Our target is a VOC family protein from Pseudomonadota. The site is a stretch of exposed strands, bordered by loops and a charged helical face.

The target's sequence is: MNTAPQLAFAGDCRQAFEFYARLMGGVITVMNTFGANEDKALPPGSTAAAPDQVRFAELSLGHSVLRGNDVPPDQHVPMQGFSVSLHIEGANEARRIFEALSEGGTVTTPLAEVDWADRVDLVDRFGMVTDRFGVPWLVLAVKG

We start from this 63-residue minibinder: GIELSEDNIVYAGDDMVAFAFPAESEEEAREIAREARELAGDDYEVKAAYDPDRGKAFIRIER

The target's strands present V27, I28, T29, M31, E58 and S60, while the helix contributes R14, E18, A21 and R22. Nobody has measured binding here: every structure and outcome comes from a prediction model. Each mutant is made from the current lead and compared with it.

We begin with K47N, which ranks better and becomes the current lead. In the binder's third strand, both lysine and asparagine only graze the target's G25 and V27, so the contacts don't explain the gain. A shorter, neutral side chain may simply sit more comfortably here.

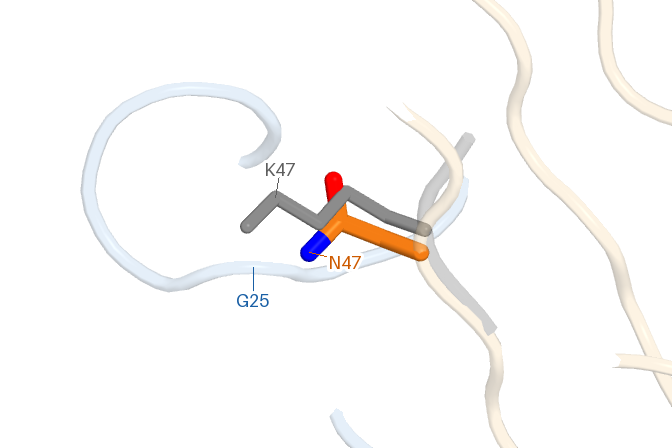
K47N near the target's G25, with the old side chain in gray, the new one in orange and target residues in blue. The close-ups each come from a single predicted structure, whose polar contacts are dashed; the discussion ignores those that don't recur across predictions.

Next, A49L with R60E is predicted to weaken binding greatly, and the model cannot place the binder reliably. Before the change, the binder's A49, in strand three, rests against the target's S60. Its R60, in strand four, hydrogen-bonds to the backbone of the target's A21 and G26. Leucine may crowd the site, or glutamate may be unwelcome beside backbone carbonyls.

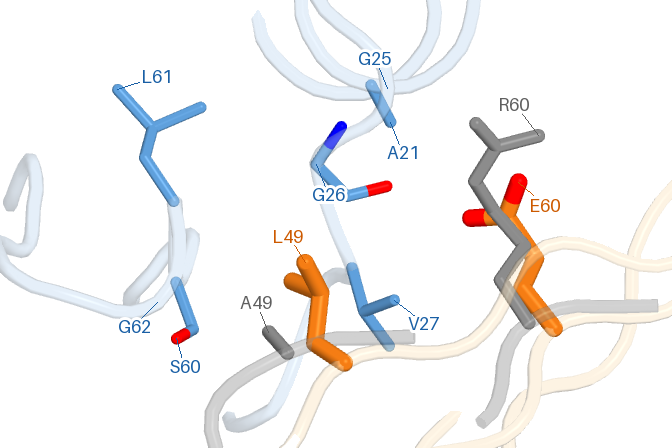
A49L and R60E beside the target's A21, G26, V27 and S60.

At the same positions, A49V with R60S ranks better, and both are carried forward. Valine reaches beyond the target's S60 to V27, L61 and G62. Serine gives up the arginine's backbone hydrogen bonds but stays against V27. Valine suits strands, and its broader contact plausibly outweighs that loss, though we cannot divide the credit.

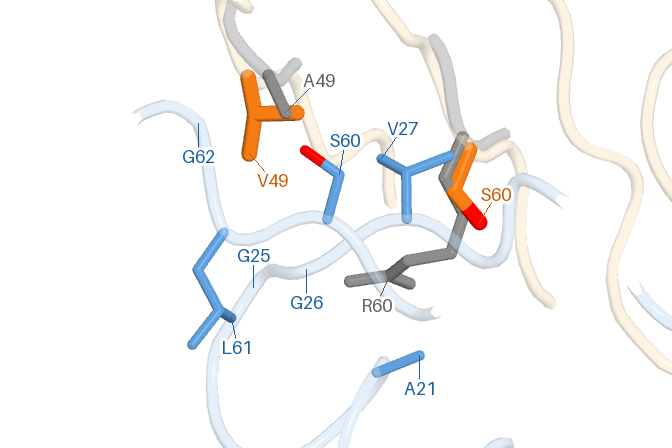
A49V and R60S with the target's V27, S60, L61 and G62.

I59L leaves the ranking essentially unchanged, so we keep isoleucine. Either side chain in this fourth-strand position merely brushes the target's V27, and the interface seems indifferent to the swap.

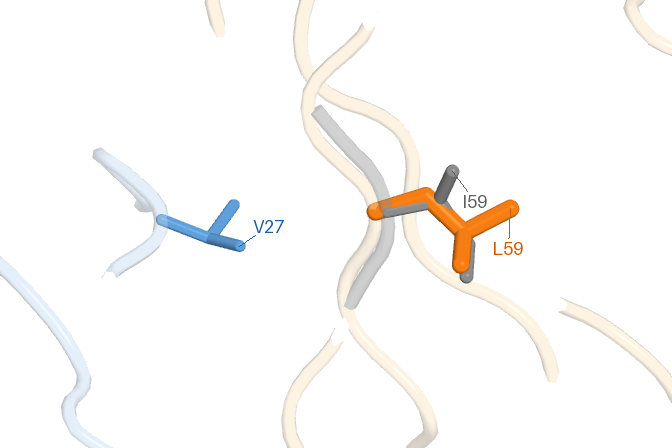
I59L near the target's V27.

G13E with F58D is strongly disfavored by the calculation, which finds no convincing arrangement for the complex. The binder's F58, in strand four, normally covers the target's V27 and T29, and aspartate would put a charge against that largely nonpolar patch. Glutamate in the loop at 13 could also repel the target's nearby E18.

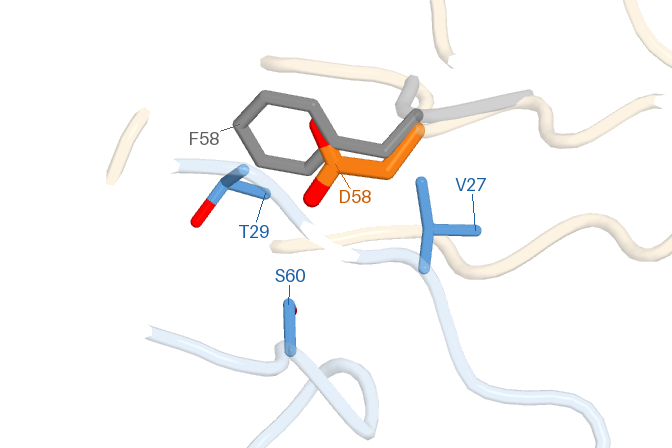
F58D, laid onto the earlier design's pose, with the target's V27, T29 and S60.

Y50F with E62A is predicted to strengthen binding, and the pair joins the current lead. Either ring at 50, in strand three, only skims the target's G62 and H63. Alanine at 62, in strand four, surrenders a salt bridge and close contact with the target's R22. Meanwhile, the binder's N47 gains a hydrogen bond to the backbone of the target's A21. Perhaps trimming the glutamate lets this edge settle, but neither substitution is tested alone.

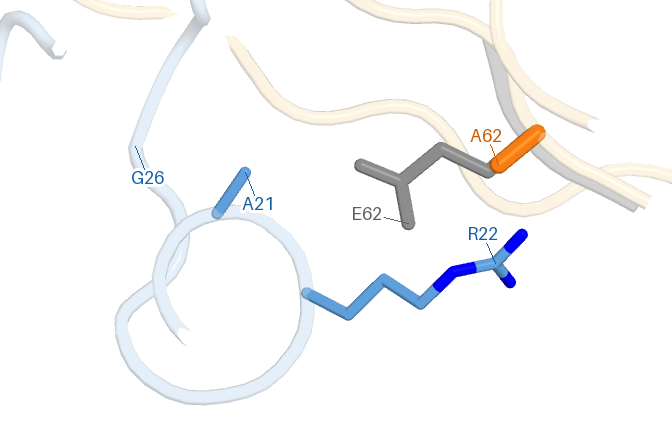
E62A with the target's A21, R22 and G26.

Now V49I with F58L, which ranks far worse. Isoleucine retains the target's V27, S60 and L61 but loses G62, and the binder's N47 loses its hydrogen bond. Leucine at 58 still meets the target's V27 and T29. Both substitutions stay hydrophobic, which suggests that shape matters at one or both positions.

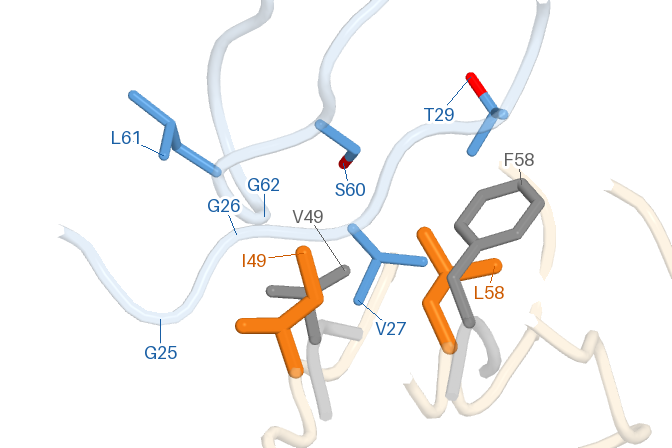
V49I and F58L against the target's V27, T29, S60, L61 and G62.

A12E with G13S makes no real difference and is not kept. Position 12, in the binder's first strand, has no consistent target contact either way. Serine at 13 adds a hydrogen bond to the target's E18, while the binder's M16 loses contact with the target's A21.

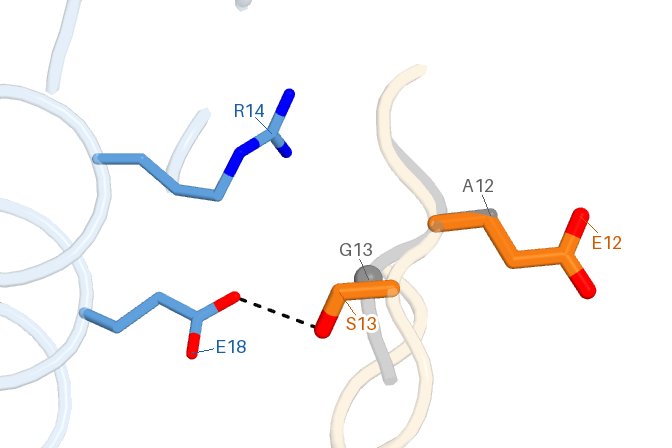
A12E and G13S near the target's R14 and E18.

Y11T ranks worse. This first-strand tyrosine hydrogen-bonds to the target's R14 and E18 and lies against E18, I28 and M31, whereas threonine reaches only T29. The binder's V10 also slips off T29, and its M16 off the target's A21 and R22. A new hydrogen bond from the binder's N47 to the target's G26 backbone does not compensate. Tyrosine's large ring and polar tip seem suited to bridging strand and helix.

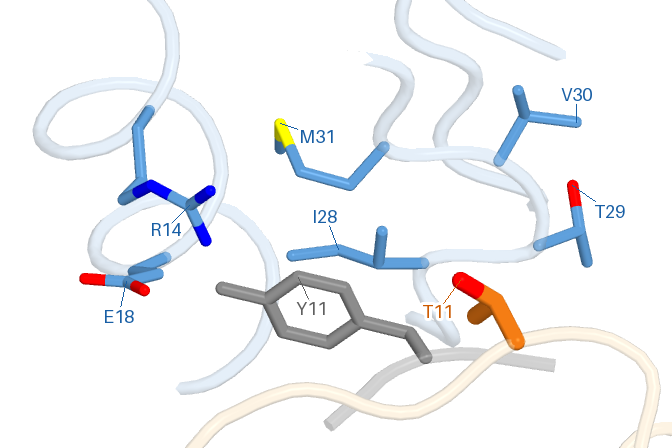
Y11T with the target's R14, E18, I28, T29 and M31.

With G13S alone, the ranking stays about level, and glycine remains. Serine again hydrogen-bonds to the target's E18, and the binder's E45 pairs with the target's R22, but the binder's D15 now sits near the like-charged E18. These effects may cancel, or exposed polar contacts may gain little over contact with water.

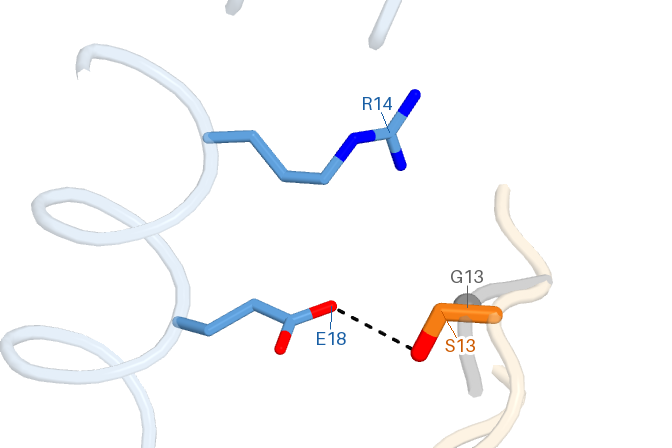
G13S beside the target's R14 and E18.

D15P is predicted to weaken binding sharply. Both loop residues make only glancing contact with the target's R22, and the binder's E45 even gains a salt bridge to it, so the contacts offer no explanation. Proline restricts the backbone and lacks an amide hydrogen, which may strain the binder's loop.

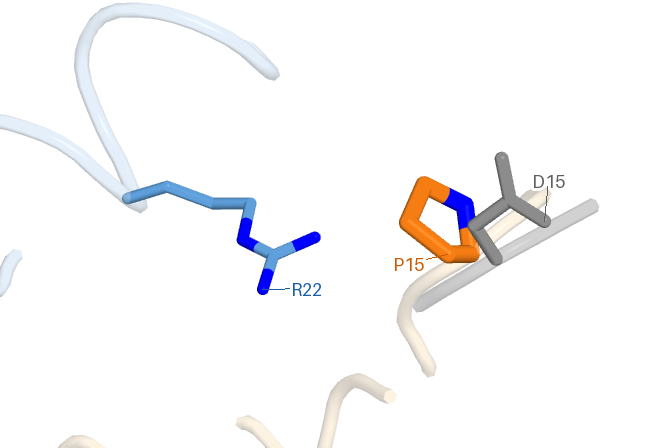
D15P near the target's R22.

R54M is disfavored by the calculation. This loop arginine forms a salt bridge with the target's E58, despite lying near the target's positive R67. Methionine makes no lasting contact, suggesting that the attraction is worth more than the repulsion costs.

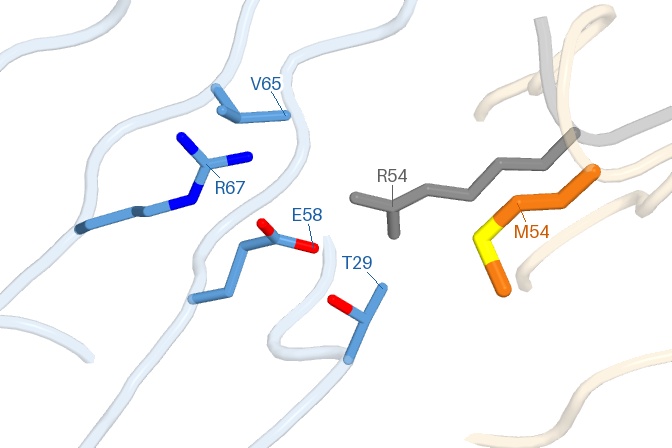
R54M with the target's E58 and R67.

N47R with R54T ranks far worse. Threonine at 54 likewise loses the salt bridge. Arginine at 47 stays against the target's G25, but its hydrogen bond goes to the backbone of R22 instead of A21. The lost charge pair probably contributes, and a long, positive residue at 47 may add to the cost.

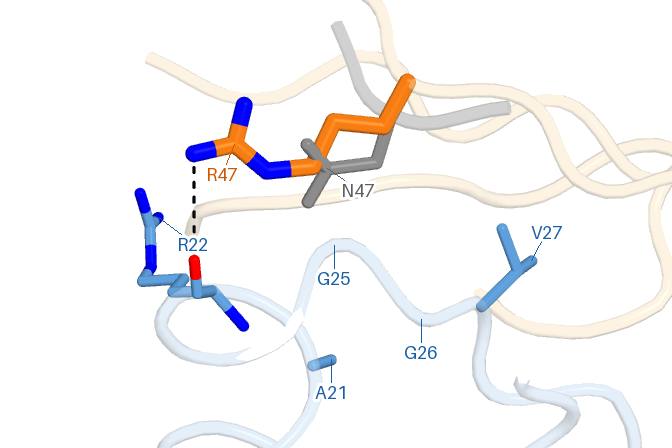
N47R with the target's A21, R22 and G25.

V10I with N47K also ranks much worse. Isoleucine in the first strand preserves valine's contact with the target's T29, and the binder's F58 picks up the target's S60. Lysine keeps contact with the target's G25 but loses the hydrogen bond to A21. This agrees with the earlier preference for asparagine, although isoleucine's extra bulk could share the blame.

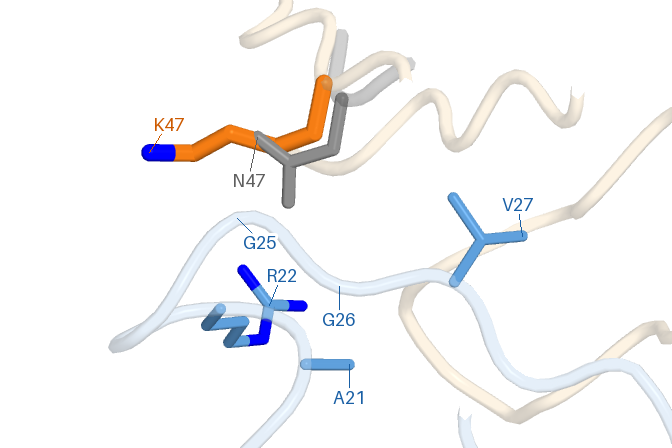
N47K with the target's A21 and G25.

For A18N with I59V, the calculation sees little change, and the current lead stays. Alanine at 18, in the second strand, hardly reaches the target, while asparagine lies against its V27 and hydrogen-bonds to the backbone of its I28. Valine at 59 remains peripheral. Losses elsewhere may offset the gain: the binder's Y11 fits less closely against the target's E18, and its M16 and N47 lose their interactions with the target's A21.

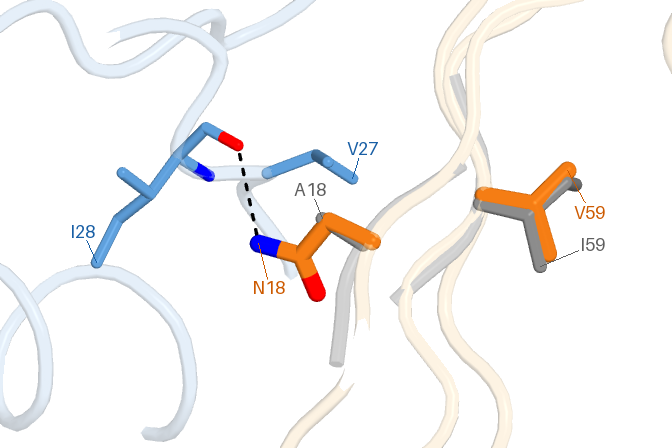
A18N and I59V near the target's V27 and I28.

A18L is strongly disfavored, with no dependable placement of the binder. Alanine here only grazes the target's V27 and I28. Since asparagine is tolerated alongside I59V, size alone is an unlikely explanation. Leucine may fit poorly against a strand backbone with which it cannot form a side-chain hydrogen bond.

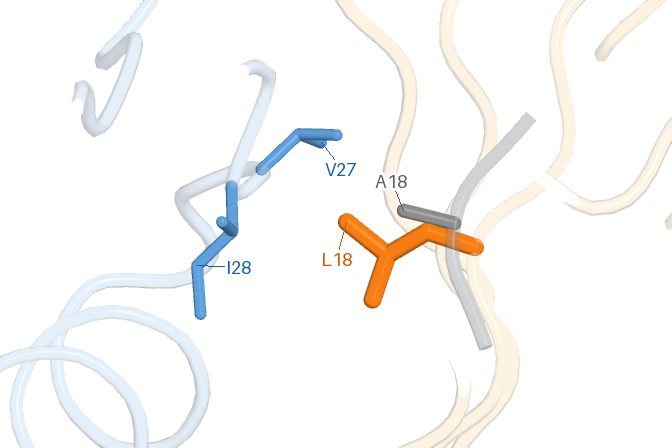
A18L near the target's V27 and I28.

The best design overall carries K47N, A49V, Y50F, R60S and E62A. It ranks far better than the start, and its interface is predicted with confidence.

Its sequence is: GIELSEDNIVYAGDDMVAFAFPAESEEEAREIAREARELAGDDYEVNAVFDPDRGKAFISIAR

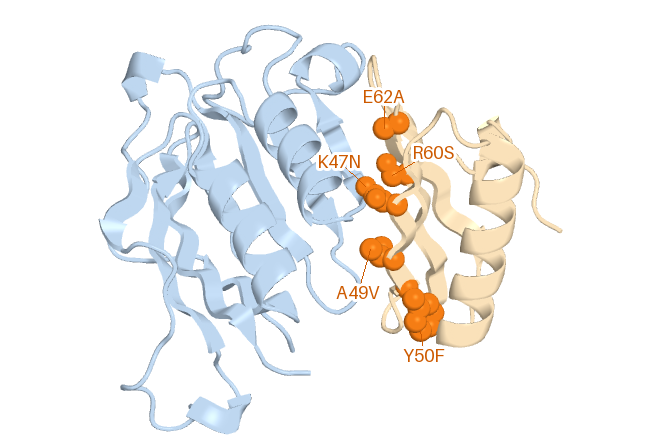
The final complex, with the target in pale blue, the binder in pale orange and side chains that differ from the start as orange spheres.

So what does this target want? The predictions favor a closely fitted, mostly nonpolar center, with the binder's V49 and F58 over the target's V27 and its neighbors, and a small serine at binder position 60. Those preferences come from paired substitutions, so their individual weights are uncertain. The binder's V10 and M16 add contact with the target's T29 and helix, respectively.

Around that center, single substitutions support tyrosine at 11 to span strand and helix, arginine at 54 to pair with the target's E58, and asparagine over lysine at 47, beside the target's A21 backbone. Binder positions 12 and 59 tolerate the changes tried, as does 13 with serine.

The calculation argues against proline at 15 and leucine at 18 and, less certainly, against enlarging 49, replacing the ring at 58 or putting an acid at 60. Extra polar contacts do not reliably improve predicted binding, so judge each by what it disturbs nearby.